The target is a DinB-like domain-containing protein from Planctomycetia.

Target sequence: MNTTFDNDITINQMQLAYLDRIAADLPADQHYASAAGHGHSPAWVLGHLAIVGEMGCMLLGGEVTHREWIPVFGPGSSGKVEPDDAYTQESFLAAINTAYPKMHTLAAAADEELLARPHGVELLEDTPVKTVSQMTTLILTNHFAFHLSQLSSCRRAAGHAALF

Starting binder: SKEMLKMVLKNDEEILKNIPPEGLQDQYEKVIQTIEELKGEYGEKYAPLFEEKKRKVQEARDNAKELREAVKKTIELVEELEEQ

Computed backbone of the complex, before any changes:
């Protein structure tokens, strides 16, 4: 068990708790509505967080469980979501709260050889983020926080005071 | 999204290298699902190519080595299409 990601895991645990609180106040009738400031609906943002969490698990030796979500919610997807009974807030939160704790366990168990591998995500080719290790930190912290902020904005637009 | 589906297939190929027999059916079903998603992403023009790859995977469902080879051929198809 390594300690490389101890701080990242702590931050992500805080963010997961904030996500649950934000999601509790998101209006159901806004689930597919594009927010003005960023153009993405709560449905897309939640599904995207879920599938990126599953991608993080896969990079660390786990698997992607919602492969059917990749075309709609994966990296580089259009951001347009047609309503579907599978795309509920409940389904996405369940996937998020499964994938990120699993990623925490896998990250702590990862060996140096795995962590040094290229992550293989073409969207990040021209960035300093090169390795599975760096991608793990990005997914647990920066990427999660970015999308958490989008959801916080949606919650505020519905009339709620900021949580943070 | 096409890129993540290819990454998923590459992961499946690695899993199949040492898969225990009791896991083979589940892994087969995951491969089939991923080919269906790739078919949708590439559209009607390329659907027959992915249907052929799906058929080869179906023929290999009971043999981990053959299934792994069929997955490898599907990855090669995707890489060919990326070059166009």
């Amino acid at each position: 068990m390594n300690t490389t990601f101890d701080n990242d895991i702590t931050i992500n645990q805080m963010q997961l708790a904030y996500l649950d609180r934000i999601a509790a106040d998101l209006p159901a009738d806004q689930h597919y509505a594009s927010a003005a400031g960023h153009g993405h609906s709560p449905a897309w943002v939640l599904g995207h967080l879920a599938i990126v969490g599953e991608m993080g698990c896969m990079l660390l030796g786990g698997e992607v469980t919602h492969r059917e979500w990749i075309p709609v919610f994966g990296p580089g997807s259009s951001g347009k979501v047609e309503p579907d009974d599978a795309y509920t807030q409940e389904s996405f939160l369940a996937a998020i709260n499964t994938a990120y704790p699993k990623m925490h366990t896998l990250a702590a168990a990862a060996d140096e050889e795995l962590l040094a591998r290229p992550h293989g995500v073409e969207l990040l080719e021209d960035t300093p983020v090169k390795t599975v290790s760096q991608m793990t930190t990005l997914i647990l912290t920066n990427h999660f926080a970015f999308h958490l902020s989008q959801l916080s904005s949606c919650r505020r637009a519905a009339g709620h005071a900021a949580l943070f | 999204s096409k890129e993540m589906l290819k990454m998923v297939l590459k992961n499946d190929e690695e899993i199949l290298k040492n898969i225990p027999p009791e896991g083979l059916q589940d892994q087969y079903e995951k491969v089939i699902q991923t080919i269906e998603e790739l078919k949708g992403e590439y559209g009607e023009k390329y659907a027959p190519l992915f249907e052929e790859k799906k058929r080869k995977v179906q023929e290999a469902r009971d043999n981990a080595k053959e299934l792994r080879e069929a997955v490898k051929k599907t990855i090669e198809l995707v890489e060919e299409l990326e070059e166009q």

All structures here are computed models, and the effects on binding are predicted from them, not measured.

The first mutant changes the binder's glutamate 3 to aspartate in helix 1 and glutamate 41 to lysine in helix 2. Of the two, the starting design and this mutant, the better predicted binder is by far the starting design. Glu3 originally lies against the target's Glu122, and Glu41 against its Pro71. The mutant cannot be placed reliably on the target, so contacts cannot explain the loss.

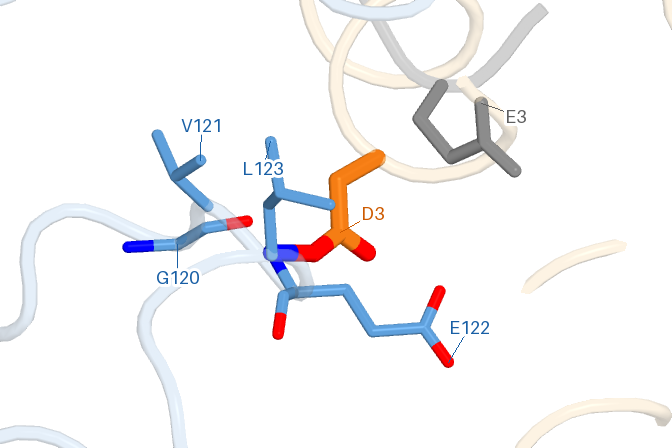
Glutamate 3 to aspartate, with the old side chain gray, the new one orange, and target residues Gly120 through Leu123 blue. The close-ups each come from a single predicted structure, whose polar contacts are dashed; the text goes by what most predictions agree on, which may be fewer bonds.

If glutamate 3 is instead changed to asparagine, the binder is predicted to bind better. Asn3 still touches the target's Glu122 and adds hydrogen bonds to the backbone of that residue and Gly120. The neutral amide probably helps both by donating these bonds and by relieving repulsion between acids. Binder Asn11 also gains a hydrogen bond to the backbone of target Gly62. This mutant becomes the running best.

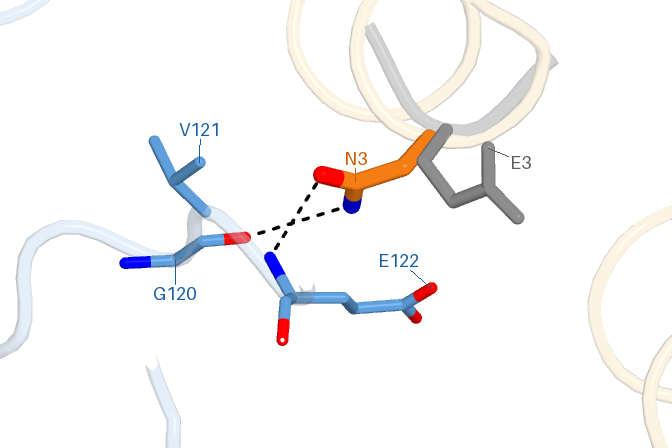
Glutamate 3 to asparagine, beside target Gly120, Val121 and Glu122.

With methionine 4 changed to leucine in helix 1, the target is expected to find the binder an essentially unchanged partner. Met4 touches target Ile51, Met55, Val64, Ile70 and Pro75, while the shorter leucine keeps only Met55 and Ile70. That hydrophobic contact apparently suffices, but the edit is not kept.

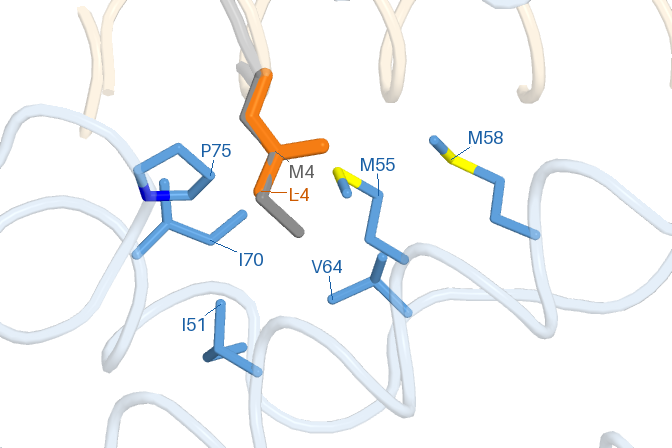
Methionine 4 to leucine, among target Ile51, Met55, Val64, Ile70 and Pro75.

In helix 2, glutamate 37 to lysine is paired with glutamate 41 to isoleucine. Between this mutant and the running best, the stronger predicted binder is the running best. Position 37 still meets target Glu68 and Pro71, and position 41 still meets Pro71, so the contacts leave the decline unexplained.

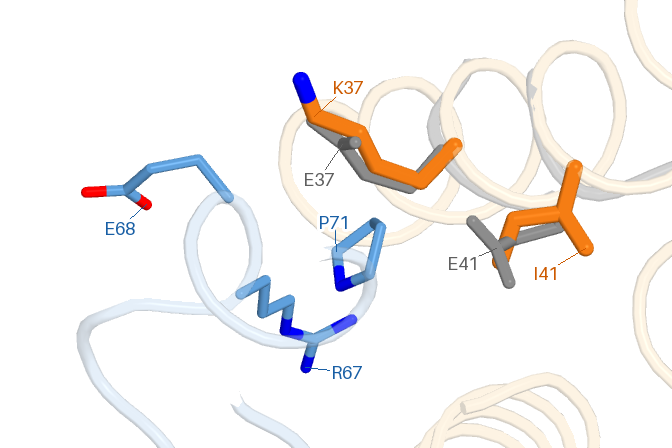
Glutamate 37 to lysine and glutamate 41 to isoleucine, near target Arg67, Glu68 and Pro71.

If asparagine 3 is changed to glutamine, and leucine 49 to lysine in helix 3, modelled binding is worse. Gln3 keeps the hydrogen bond to the target backbone at Gly120 but loses the one at Glu122, and binder Met7 parts from target Met55. The longer amide may fit less well. Position 49 makes no lasting target contact before or after, though an indirect effect is possible.

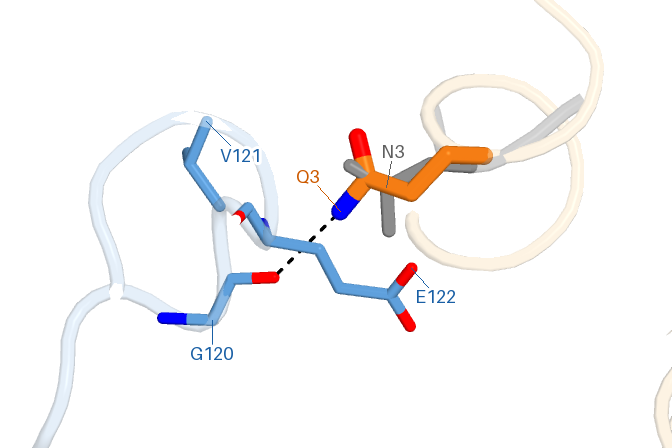
Asparagine 3 to glutamine, beside target Gly120, Val121 and Glu122.

Changing glutamate 83 to lysine in helix 4 is predicted to give the target about as tight a partner as before. Neither side chain engages the target steadily, which probably explains why the charge reversal matters so little. Glu83 stays.

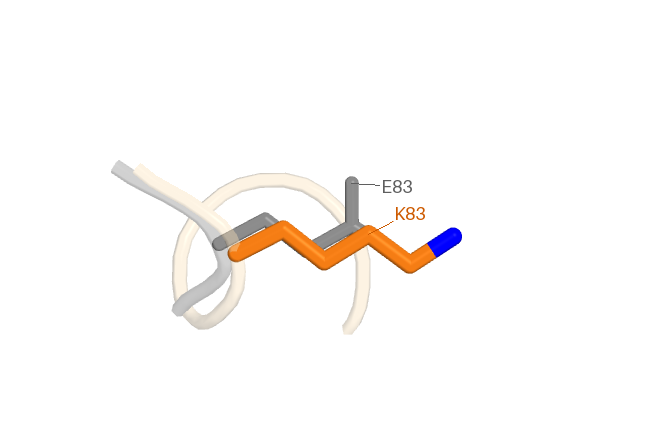
Glutamate 83 to lysine, with no target residue close enough to draw.

Another mutant combines methionine 7 to glutamate with aspartate 12 to asparagine, both in helix 1. Of the two designs, the running best is computed to bind far better. There, Met7 rests on target Met55, Met58, Gly120 and Val121, and Asp12 forms a salt bridge with target Arg67. The mutant has no dependable bound model. Placing a charge against a hydrophobic patch and neutralizing a salt bridge partner could each be costly.

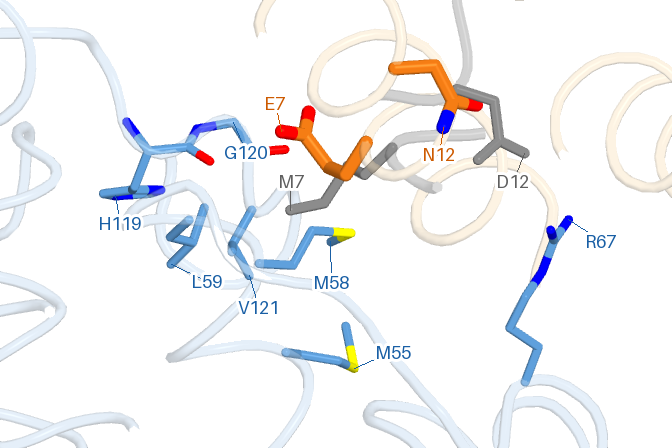
Methionine 7 to glutamate and aspartate 12 to asparagine, with target Met55, Met58, Arg67 and Val121.

If aspartate 12 is changed to lysine, the binder is expected to bind far worse. Position 12 trades its salt bridge with target Arg67 for one with target Glu63. The binder shifts, and its Ser1 loses hold of target Ile70 and Pro75. The original pairing thus seems to help position the helix.

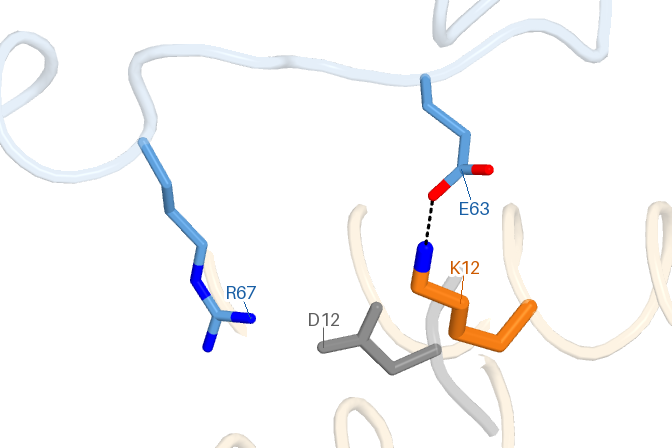
Aspartate 12 to lysine, with target Glu63 and Arg67.

If serine 1, in the binder's opening loop, is changed to methionine, the target gets a partner of much the same predicted affinity. Met1 gives up a hydrogen bond to the backbone of target Ile70 but adds contact with target Pro71, Gly76 and Ser77. The loss and gain may cancel, and Ser1 is retained.

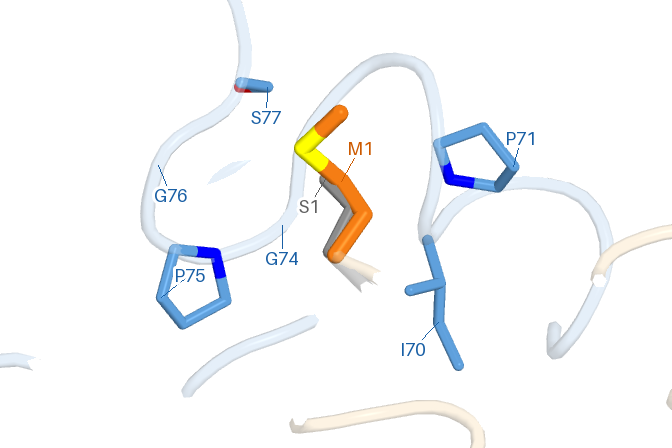
Serine 1 to methionine, near target Ile70, Pro71 and Gly74 through Ser77.

Asparagine 3 to aspartate is next combined with methionine 4 to leucine. Of this mutant and the running best, the better modelled binder is the running best. Asp3 loses the hydrogen bond to target Gly120 and returns a negative charge to the vicinity of target Glu122, while Leu4 again reaches less of the target. Since the leucine alone makes little difference, aspartate is the likelier cause.

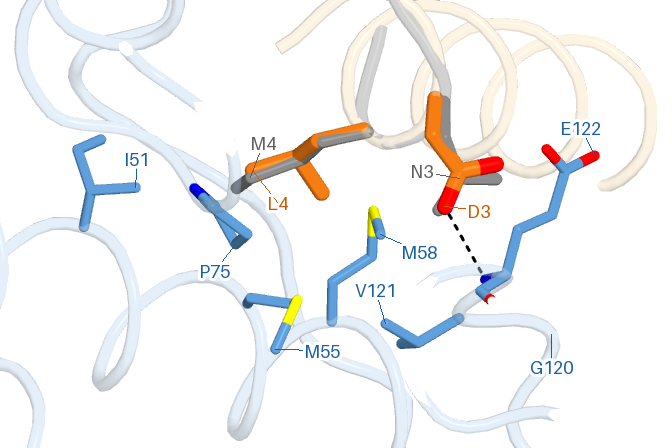
Methionine 4 to leucine and asparagine 3 to aspartate, with target Ile51, Met55, Gly120 and Glu122.

If glutamine 27 is changed to arginine in helix 2, and arginine 68 to alanine in helix 4, predicted binding improves. Gln27 only grazes target Arg67. Arg27 sits near that like charge but forms a salt bridge with target Glu63, taking over from binder Lys30. Position 68 has no persistent target contact in either form. The new bridge is a plausible reason, although neither edit is tested alone. Both are carried forward.

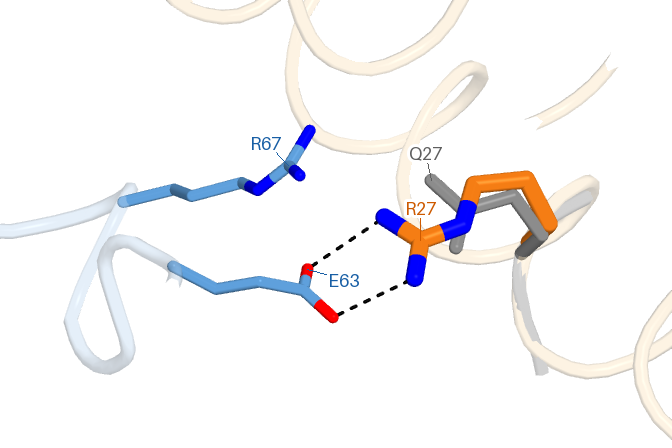
Glutamine 27 to arginine, with target Glu63 and Arg67.

With leucine 5 changed to tyrosine and asparagine 11 to aspartate in helix 1, the target is expected to find the binder a far looser partner. Tyr5 keeps leucine's contact with target Ile70, reaches Pro71 and hydrogen-bonds to the target backbone at Arg67. Asp11 still touches target Met58, while binder Glu37 loses target Pro71. The ring may crowd its neighbours, or the new charge may sit poorly against methionine.

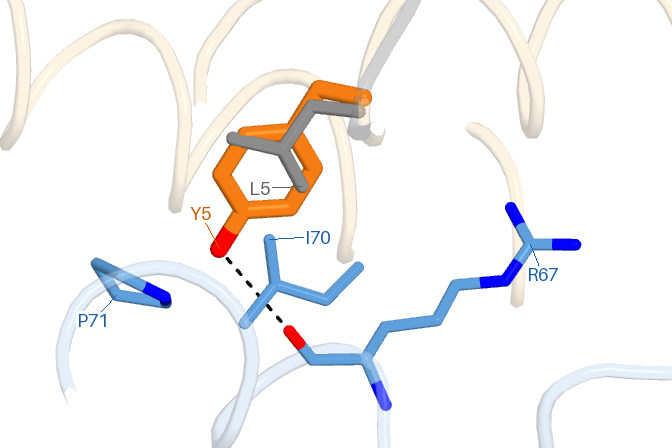
Leucine 5 to tyrosine, beside target Arg67, Ile70 and Pro71.

Between the running best and a serine 1 to tyrosine mutant, the stronger predicted binder is the running best, by a wide margin. Ser1 only brushes the target in this background. Tyr1 lies against target Ile70 and Pro71, but binder Met4 loses target Ile51 and Val64, and binder Leu5 loses Ile70. Because flexible methionine is tolerated here, the rigid ring may be what disturbs the packing.

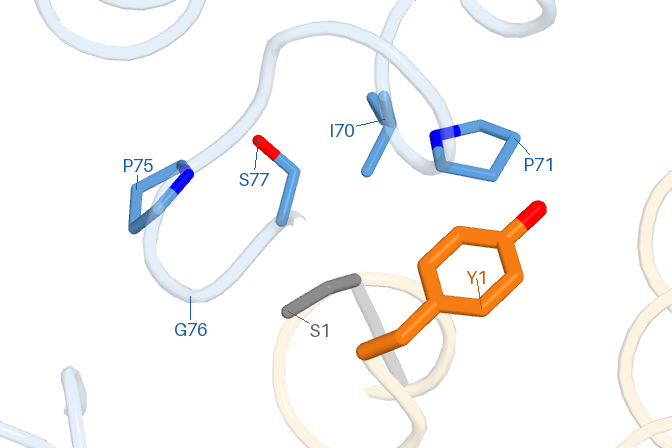
Serine 1 to tyrosine, near target Ile70, Pro71 and Pro75 through Ser77.

If lysine 30 is changed to glutamine and glutamate 41 to isoleucine, both in helix 2, computed binding is far worse. Gln30 keeps lysine's contacts with target Arg67 and adds a hydrogen bond to it, while Ile41 stays on target Pro71. These contacts do not account for the drop.

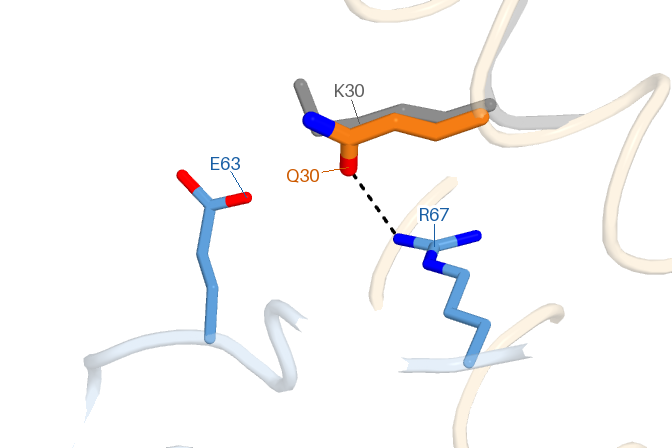
Lysine 30 to glutamine, with target Glu63 and Arg67.

Pairing lysine 30 to glutamine with glutamate 41 to phenylalanine is predicted to give the target a looser partner than the running best. Gln30 behaves as before, but Phe41 finds no stable contact, and binder Gln33 loses its hydrogen bond to target Glu68. Either edit could be responsible.

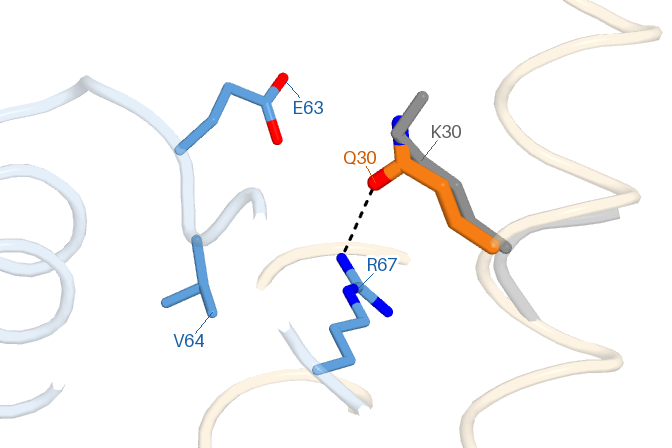
Lysine 30 to glutamine, with target Glu63, Val64 and Arg67.

Of the running best and a glutamate 37 to leucine mutant, the better predicted binder is the mutant. Leu37 keeps the contacts with target Glu68 and Pro71 and extends them to Arg67. Binder Met4 also regains target Pro75, and binder Asn11 its bond to target Gly62. A nonpolar side chain probably suits the proline ring and the carbon stems of its charged neighbours, while removing an acid from beside Glu68. The edit is kept.

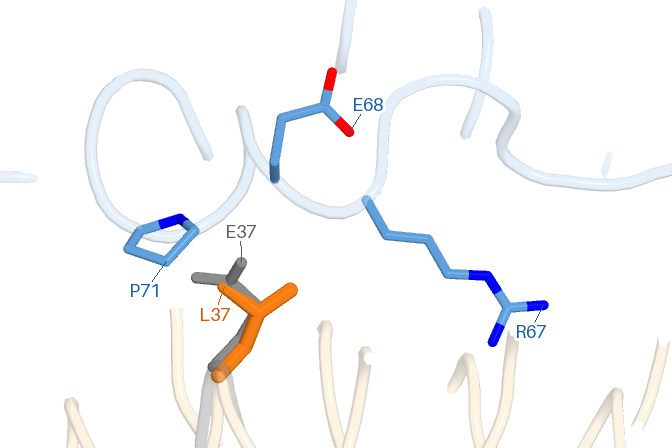
Glutamate 37 to leucine, beside target Arg67, Glu68 and Pro71.

If glutamine 33 is changed to glutamate in helix 2, the binder is expected to bind about equally well. Gln33 now only skims target Arg67 and Glu68. Glu33 brings a like charge near Glu68, apparently at little cost in so marginal a contact. The edit is not adopted.

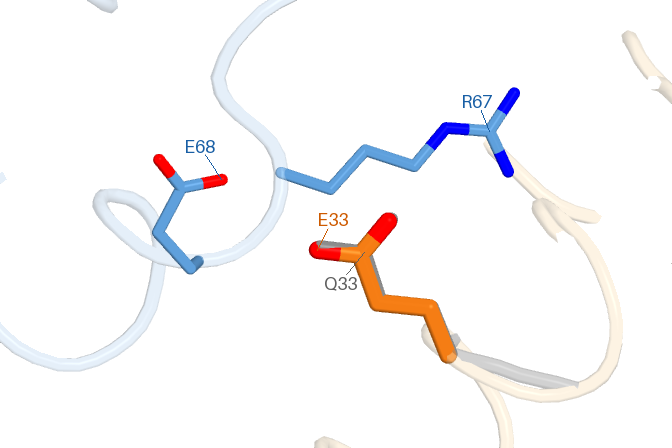
Glutamine 33 to glutamate, near target Arg67 and Glu68.

The best design overall carries glutamate 3 to asparagine, glutamine 27 to arginine, glutamate 37 to leucine and arginine 68 to alanine. It is predicted to bind far better than the start, through a confidently modelled interface.

Final binder: SKNMLKMVLKNDEEILKNIPPEGLQDRYEKVIQTIELLKGEYGEKYAPLFEEKKRKVQEARDNAKELAEAVKKTIELVEELEEQ

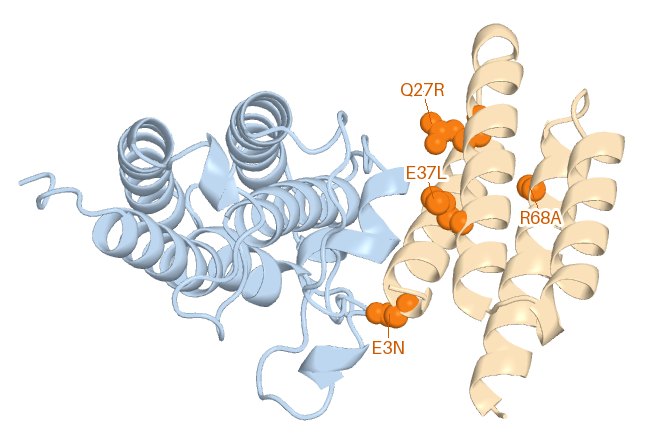
The final complex, with the target pale blue, the binder pale orange, and side chains that differ from the start as orange spheres.

Against this target, the predictions favor a hydrophobic face on helix 1, where binder Met4, Leu5, Met7 and Val8 cover the target's patch around Met55, Met58, Val64 and Ile70. Leucine also serves at position 4. Around that face, they favor a short neutral amide at position 3 for the target backbone at Gly120 and Glu122, an acid at 12 for target Arg67, and leucine at 37 against target Pro71. Arginine at 27, paired with target Glu63, probably helps too.

The predictions argue against an acid at binder position 3, tyrosine at 1 and lysine at 12. Acids at 7 or 11, tyrosine at 5, and replacements of the binder's Lys30 or Glu41 also warrant caution, although that evidence comes only from paired edits.